A phenylalanine sat in the middle of the site, on a loop it shared with a valine, a serine and several charged residues. The target was a DUF1499 domain-containing protein from Halobacteriovorax, possibly just one domain of it, and the binder was a nanobody. All the structures and binding outcomes here came from computation, and none was measured.

The target sequence was: MKNLLLILLTATLVTSCIDTTEPMGLGISVKKLGKVSGFALKECYEKNCVNSQREITDEKQFIEPIKIVATKDIAYEKIMKIILKEEGINIANSTSNYIRAKQVLYGKLVTDIEFFFGQNKKVQMRAEMRGVPYDLGNSRRVLESIRFKFHQNDY

The starting nanobody was: QVQLVETGGGSVQAGDSLTLSCAASERISSFYIIGWYRQVPGKEREPVAALDLKKGKTNYADSVEGRFTISRDNAKNTMYLRMSSLKPEDTAVYYCAAKKDYDSDNDYDYWGQGTQVTVSS

This is the structural model for those sequences.
Amino acid sequence: MKNLLLILLTATLVTSCIDTTEPMGLGISVKKLGKVSGFALKECYEKNCVNSQREITDEKQFIEPIKIVATKDIAYEKIMKIILKEEGINIANSTSNYIRAKQVLYGKLVTDIEFFFGQNKKVQMRAEMRGVPYDLGNSRRVLESIRFKFHQNDY
Amino acid sequence: QVQLVETGGGSVQAGDSLTLSCAASERISSFYIIGWYRQVPGKEREPVAALDLKKGKTNYADSVEGRFTISRDNAKNTMYLRMSSLKPEDTAVYYCAAKKDYDSDNDYDYWGQGTQVTVSS
């Protein structure tokens, strides 16, 4: 933990991709977040990133999407409720089919978290900790936790 | 400044086919993604189809999957939307779009002016 925190702090002194609209934190530009083409979340930039639209054979960066059981609207509402109950996670931007949230750890480590309510009854997911190549699996864990909570109340 | 111009719109009957064309002022190969959107008056534009030119991957809205096909002809600097088995619900203004700057905030950087498609039952 101490060594990871020190590594993350030294990586943040590389100022490229700093998010000018965010509080003090390590990061990429918000221009590297969001949807592309109306069908996809943007590609991963850091090695710590996970994205459900990557090839399934990319075991380090692929993550299973959330499967929609009922409707997109119900799934959207469930994801929003889960995020609002999560300590240290806040909504940054949302539209009718897209949610962006931020997780802040130790007051300074920022992970961007995105959901796209897309085609084929899937909620596509992406998470990436800003400004570092390695996050000890945090981006994956936060998405897996939300997916687990999403399915706890299946009906 | 990229210009996109749609043609091929018109009125057709349910079940008919129609192909839209979109001429670009630049080579299609200079774009990362090309796509088609549609808009019914009073509603937001919705994505219809997209082609990722780097990966060769297509995406379609669920409502048009299996009926619509996006393509391009690099030699003619033109993208296409072939629409088959048209339904009254497909009635809209159709816009072509292109993304040249992958890192921009927008889904697409350049848009056409639109072409009307009307499908009567």

Residues were numbered sequentially along each chain, with no antibody numbering scheme. Every mutation was in the binder, and each variant was compared with the parent sequence, the best design up to that point.

## I33T and K55Y

We began with Ile33 in CDR1, which rested against the target's Val36 and Ser37, and Lys55 in CDR2, which formed a salt bridge with the target's Glu43. The variant was predicted to associate far less readily than the parent sequence. No reliable bound structure emerged. Losing the charge pair may have hurt, though the two mutations could not be separated.

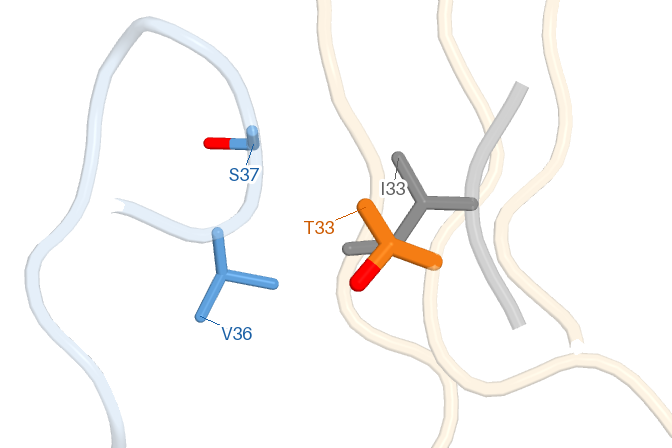
I33T is shown beside Val36 and Ser37, with the old side chain gray, the new one orange and target residues blue. The close-ups each come from a single predicted structure, whose polar contacts are dashed; the discussion ignores those that don't recur across predictions.

## I33A and N106D

Here Ile33 gave up its bulk beside Val36 and Ser37, while Asn106, a CDR3 residue with no consistent target contact, became acidic. The pair impaired predicted binding and was dropped. Ala33 had no lasting contact, Asp106 only grazed the target's Lys35, and the binder's Asp103 lost its hydrogen bond to the target's Tyr45. Either mutation could have been responsible.

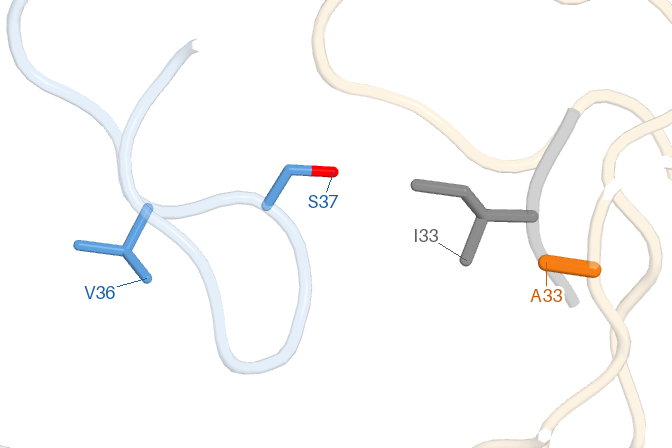
I33A is shown with the target's Val36 and Ser37.

## D107T and Y108W

In CDR3, Asp107 lightly brushed the target loop from Lys35 to Gly38, and Tyr108 lay against Ser37, hydrogen bonding to its backbone. Predicted affinity went down sharply. The variant could not be placed with confidence. Removing an acid near a lysine and replacing the tyrosine with a larger ring were both plausible costs.

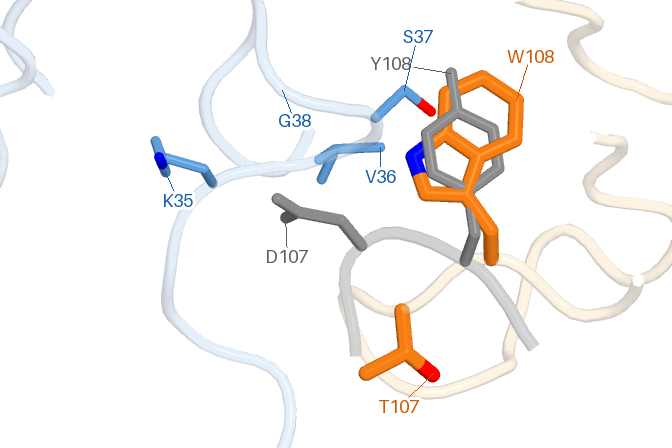
D107T and Y108W are shown along target residues Lys35 to Gly38.

## K99L

Lys99, in CDR3, leaned on the target's Val36. With leucine there, the predicted direction of binding was upward, and this became the parent sequence. Leu99 made only slight contact with Val36, and Asp103 lost its hydrogen bond to Tyr45, so the contacts did not explain the gain. Perhaps shedding a positive charge helped near a lysine-rich stretch of the target.

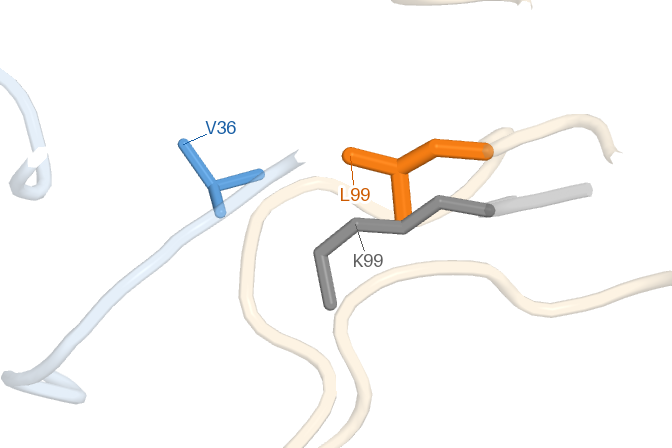
K99L is shown beside the target's Val36.

## D103F and D107E

In the new parent sequence, CDR3's Asp103 lay against the target's Lys32, and Asp107 against Ser37. This variant was predicted to associate more readily, and both mutations were carried forward.

Phe103 nestled against Lys32 and Tyr45. Glu107 met Lys35 and Val36, forming a salt bridge with Lys35 and a hydrogen bond to the Gly38 backbone. The backbone of the binder's Asp62 also gained a hydrogen bond to the target's Gln119. Glutamate's extra carbon probably brought the charge within reach, while the ring suited the nonpolar parts of lysine and tyrosine, but neither could be given sole credit.

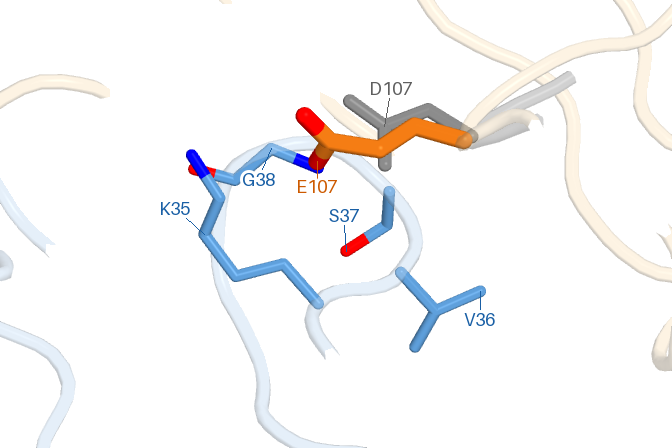
D107E is shown along target residues Lys35 to Gly38.

## I33P and N59V

Ile33 still touched Val36 and Ser37, and Asn59 in CDR2 sat against our phenylalanine, the target's Phe39. Changing both badly impaired modelled binding. Yet both replacements kept those partners, while the binder's Ala61 reached Phe39 and the Tyr60 backbone hydrogen bonded to Gln119. The contacts did not account for the loss, though proline may have strained the local backbone.

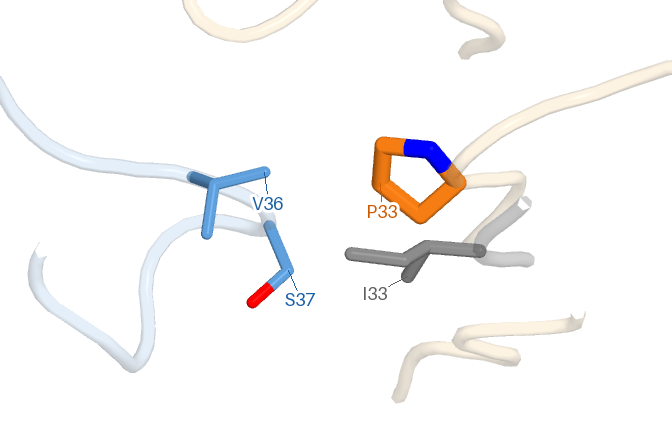
I33P is shown with the target's Val36 and Ser37.

## E107S and Y108G

These mutations shortened Glu107, which paired with Lys35, and removed the Tyr108 side chain from Ser37. Predicted affinity fell steeply, and the model found no convincing complex. Such small residues presumably left little to hold that part of the target loop.

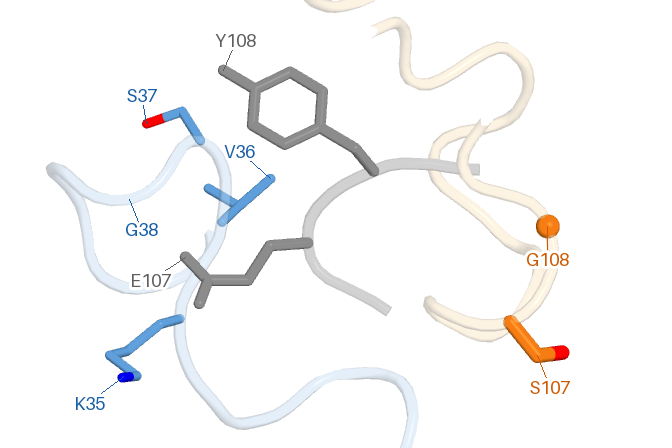
E107S and Y108G are shown near target residues Lys35 to Gly38, with the variant laid onto the earlier design's pose.

## I33A

Alanine now replaced Ile33 on its own, beside Val36 and Ser37. Predicted binding moved in no clear direction, and the parent sequence stayed. Ala33 only skimmed Ser37, and Asp62 lost its backbone hydrogen bond to Gln119. Isoleucine's bulk therefore seemed dispensable here. That cast some suspicion on N106D in the earlier pair, although the background had since changed.

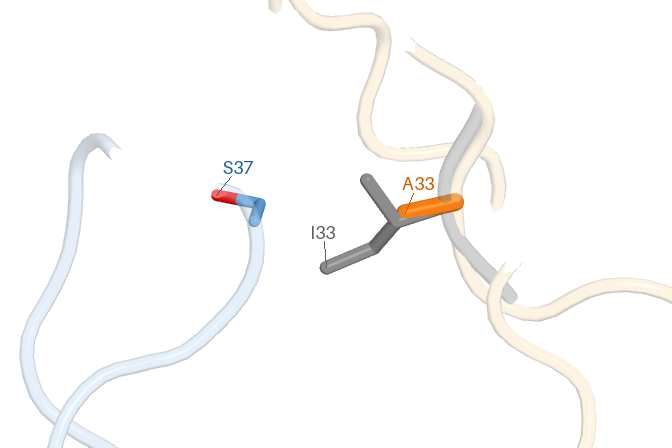
I33A is shown beside the target's Ser37, with the old binder laid onto the new pose.

## N59F and D105Q

Asn59 lay against Phe39, and Asp105 in CDR3 just reached the target's Lys31. The variant was expected to associate more readily, and it became the parent sequence.

Phe59 covered both Phe39 and Ala40, while Gln105 lightly touched Val30 and Lys31. Elsewhere, the binder's Ala61 met Phe39 and its Lys57 hydrogen bonded to the backbone of the target's Gln53, though Asp62 lost its backbone bond to Gln119. Pairing aromatic rings over a wider nonpolar patch was a likely benefit, but N59F was never tried alone.

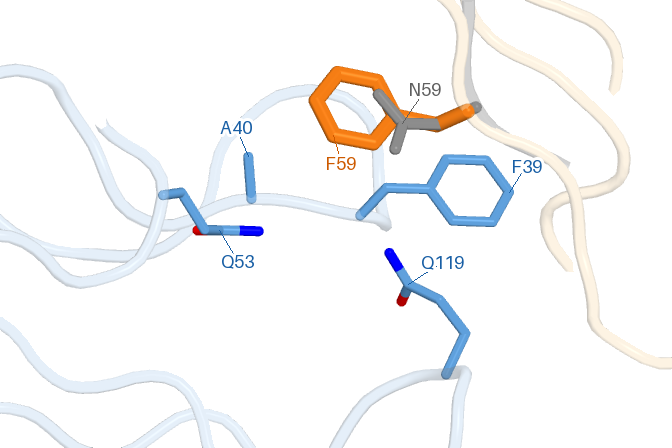
N59F is shown with the target's Phe39, Ala40, Gln53 and Gln119.

## I33K and Y108F

Both old residues contacted Ser37, with Ile33 also touching Val36 and Tyr108 supplying its hydrogen bond. These mutations severely impaired predicted binding, leaving no trustworthy bound structure. Phenylalanine lacks tyrosine's hydroxyl, and lysine put a charge beside a valine, so either might have been costly.

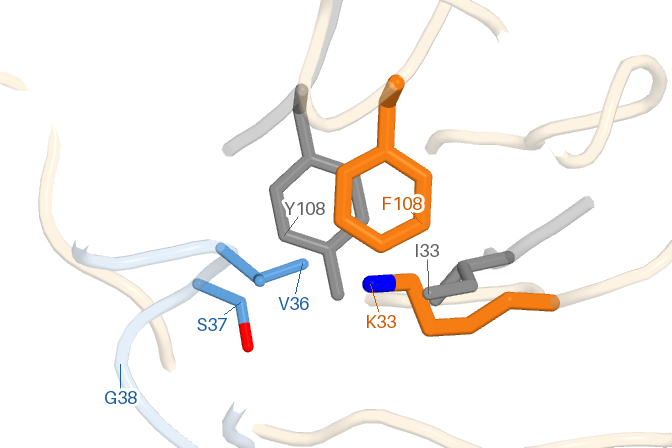
I33K and Y108F are shown with the target's Val36, Ser37 and Gly38.

## E107M and Y108D

Methionine replaced Glu107, the partner of Lys35, and aspartate replaced Tyr108 at Ser37. Computed affinity went far down, and the binder's placement was uncertain. Moving the acid along by one position apparently could not make up for the salt bridge and the tyrosine.

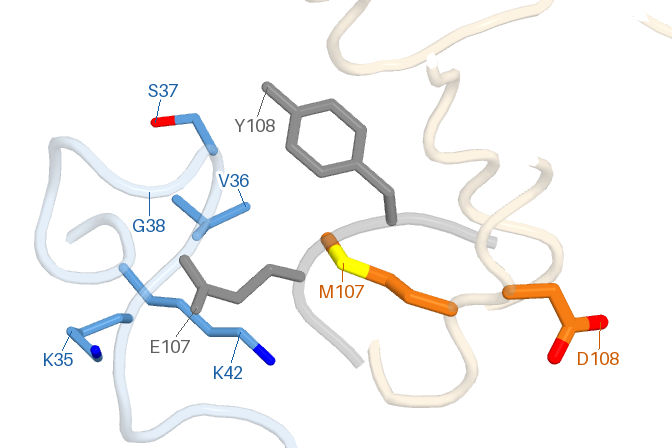
E107M and Y108D are shown near target residues Lys35 to Gly38 and Lys42, with the variant laid onto the earlier design's pose.

## Y102V and E107Q

Tyr102 in CDR3 spanned the target's Val36 and Lys42, with hydrogen bonds to Lys42 and the Glu43 backbone, while Glu107 held Lys35. The predicted direction was steeply downward. Val102 made only glancing contact with Lys31, Lys42 and Tyr45, and Gln107 merely brushed Lys35 to Gly38. Valine probably lacked the reach, and glutamine, though shaped like glutamate, lacked the charge.

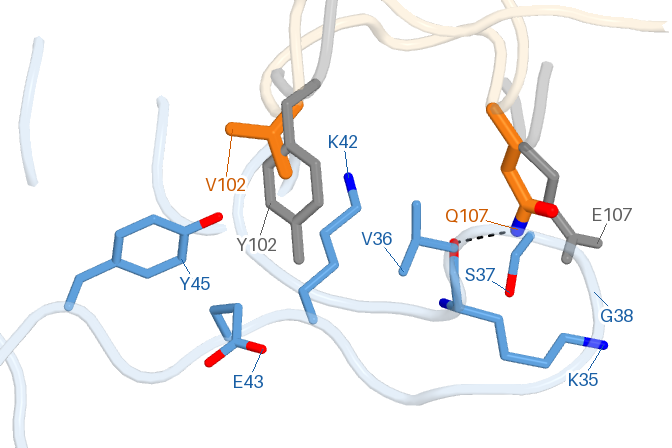
E107Q and Y102V are shown with target residues Lys35 to Gly38, Lys42, Glu43 and Tyr45.

## E107K

This single mutation reversed the charge of Glu107, which engaged Lys35, Val36 and Gly38. The variant was predicted to associate far less readily. Lys107 kept no stable contact, and Tyr102 came away from Val36. Here the loss could be assigned to position 107, most likely because attraction to Lys35 had turned into repulsion.

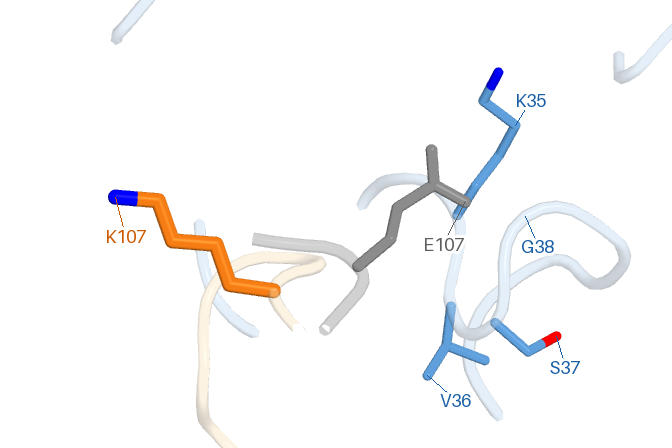
E107K is shown along target residues Lys35 to Gly38.

## A50M and E107W

Ala50 in CDR2 sat against Phe39, and Glu107 against Lys35 and Val36. Enlarging both greatly impaired predicted binding, and no dependable complex was found. Methionine may have crowded Phe39, but tryptophan's inability to form the salt bridge could have been enough.

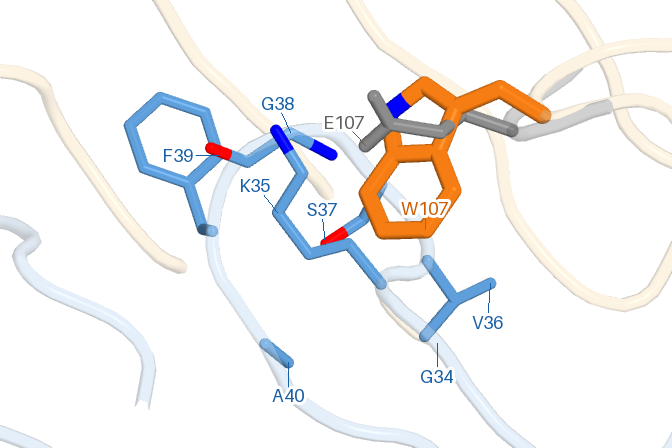
E107W is shown near target residues Gly34 to Ala40, with the variant laid onto the earlier design's pose.

## F103V and E107S

Phe103 now lay across the target's Lys31, Lys32 and Tyr45, with Glu107 still paired to Lys35. Predicted affinity dropped a long way. Val103 only grazed Lys42, and Ser107 had no persistent contact. Both side chains seemed too short to replace what was lost.

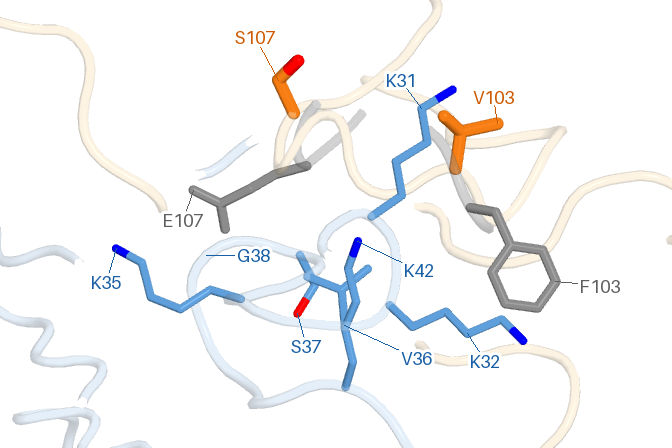
F103V and E107S are shown with target residues Lys31, Lys32, Lys35 to Gly38 and Lys42.

## S104P and E107F

Ser104 in CDR3 hydrogen bonded through its backbone to the target's Lys42, and Glu107 bridged to Lys35. Modelled binding headed sharply downward, without a credible bound structure. Proline has no backbone NH and restricts a loop's shape, and phenylalanine has no charge, so both were suspects.

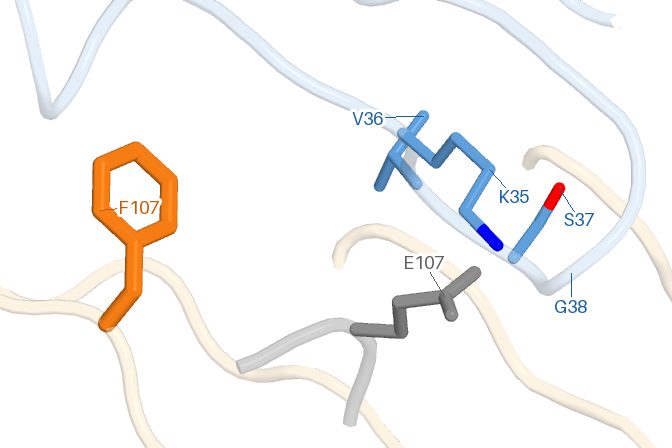
E107F is shown near target residues Lys35 to Gly38, with the variant laid onto the earlier design's pose.

## F59L and E107T

Phe59 covered Phe39 and Ala40, and Glu107 held the loop around Lys35. This variant was expected to associate much less readily, and its position on the target was unresolved. The missing acid again offered an explanation, leaving leucine's own effect unknown.

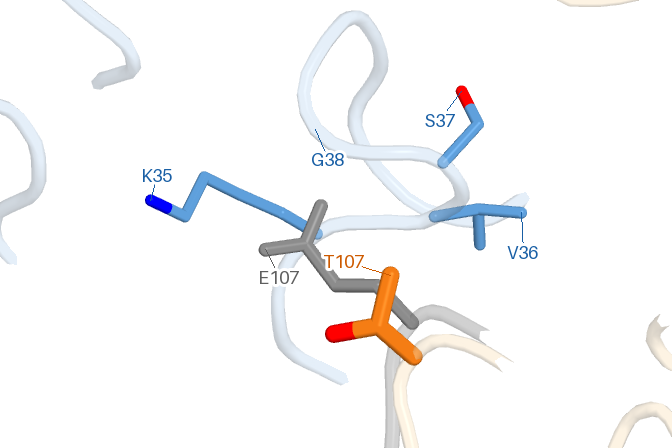
E107T is shown along target residues Lys35 to Gly38.

## The resulting design

The best design carried N59F, K99L, D103F, D105Q and D107E. It was predicted to bind far better than the starting nanobody, with a confidently modelled interface.

Its sequence was: QVQLVETGGGSVQAGDSLTLSCAASERISSFYIIGWYRQVPGKEREPVAALDLKKGKTFYADSVEGRFTISRDNAKNTMYLRMSSLKPEDTAVYYCAALKDYFSQNEYDYWGQGTQVTVSS

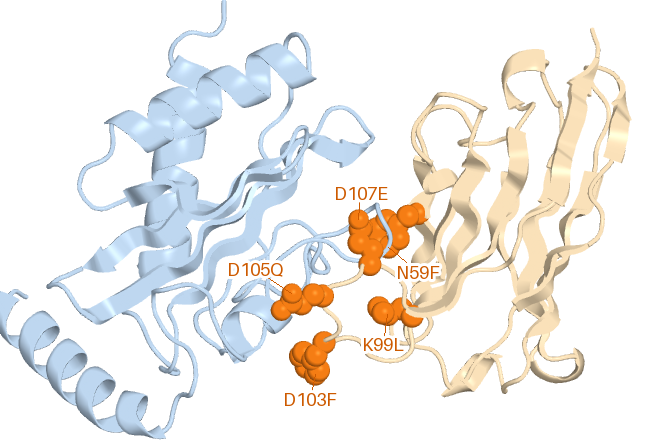
The whole final complex is shown with the target pale blue, the binder pale orange and the side chains that differ from the start as orange spheres.

## What the target wanted

Most clearly, the predictions favored an acid at binder position 107, preferably glutamate, reaching the target's Lys35 and the Gly38 backbone. Every variant without an acid there fared far worse, although only the lysine was tried alone.

They also favored designs with aromatic side chains along the site: Phe59 on the target's Phe39 and Ala40, Phe103 on Lys31, Lys32 and Tyr45, Tyr102 on Val36 and Lys42, and Tyr108 on Ser37. That evidence came from paired mutations, so each ring's share remained uncertain. Leucine was preferred to lysine at 99, and position 33 accepted isoleucine or alanine.

Around these, the binder's Pro47, Ala50 and Ala61 enclosed Phe39, and Lys55 paired with Glu43. Lys57, Asp62 and Ser104 added hydrogen bonds to the target's Gln53, Asn120 and Lys42, respectively. The binder's Asp52 remained close to the like-charged Glu43, an untested possible weakness.

Above all, the predictions argued against a positive charge facing Lys35. More tentatively, they discouraged neutral residues at 107, replacing the aromatics or Lys55, adding bulk at 50, and putting proline at 33 or 104.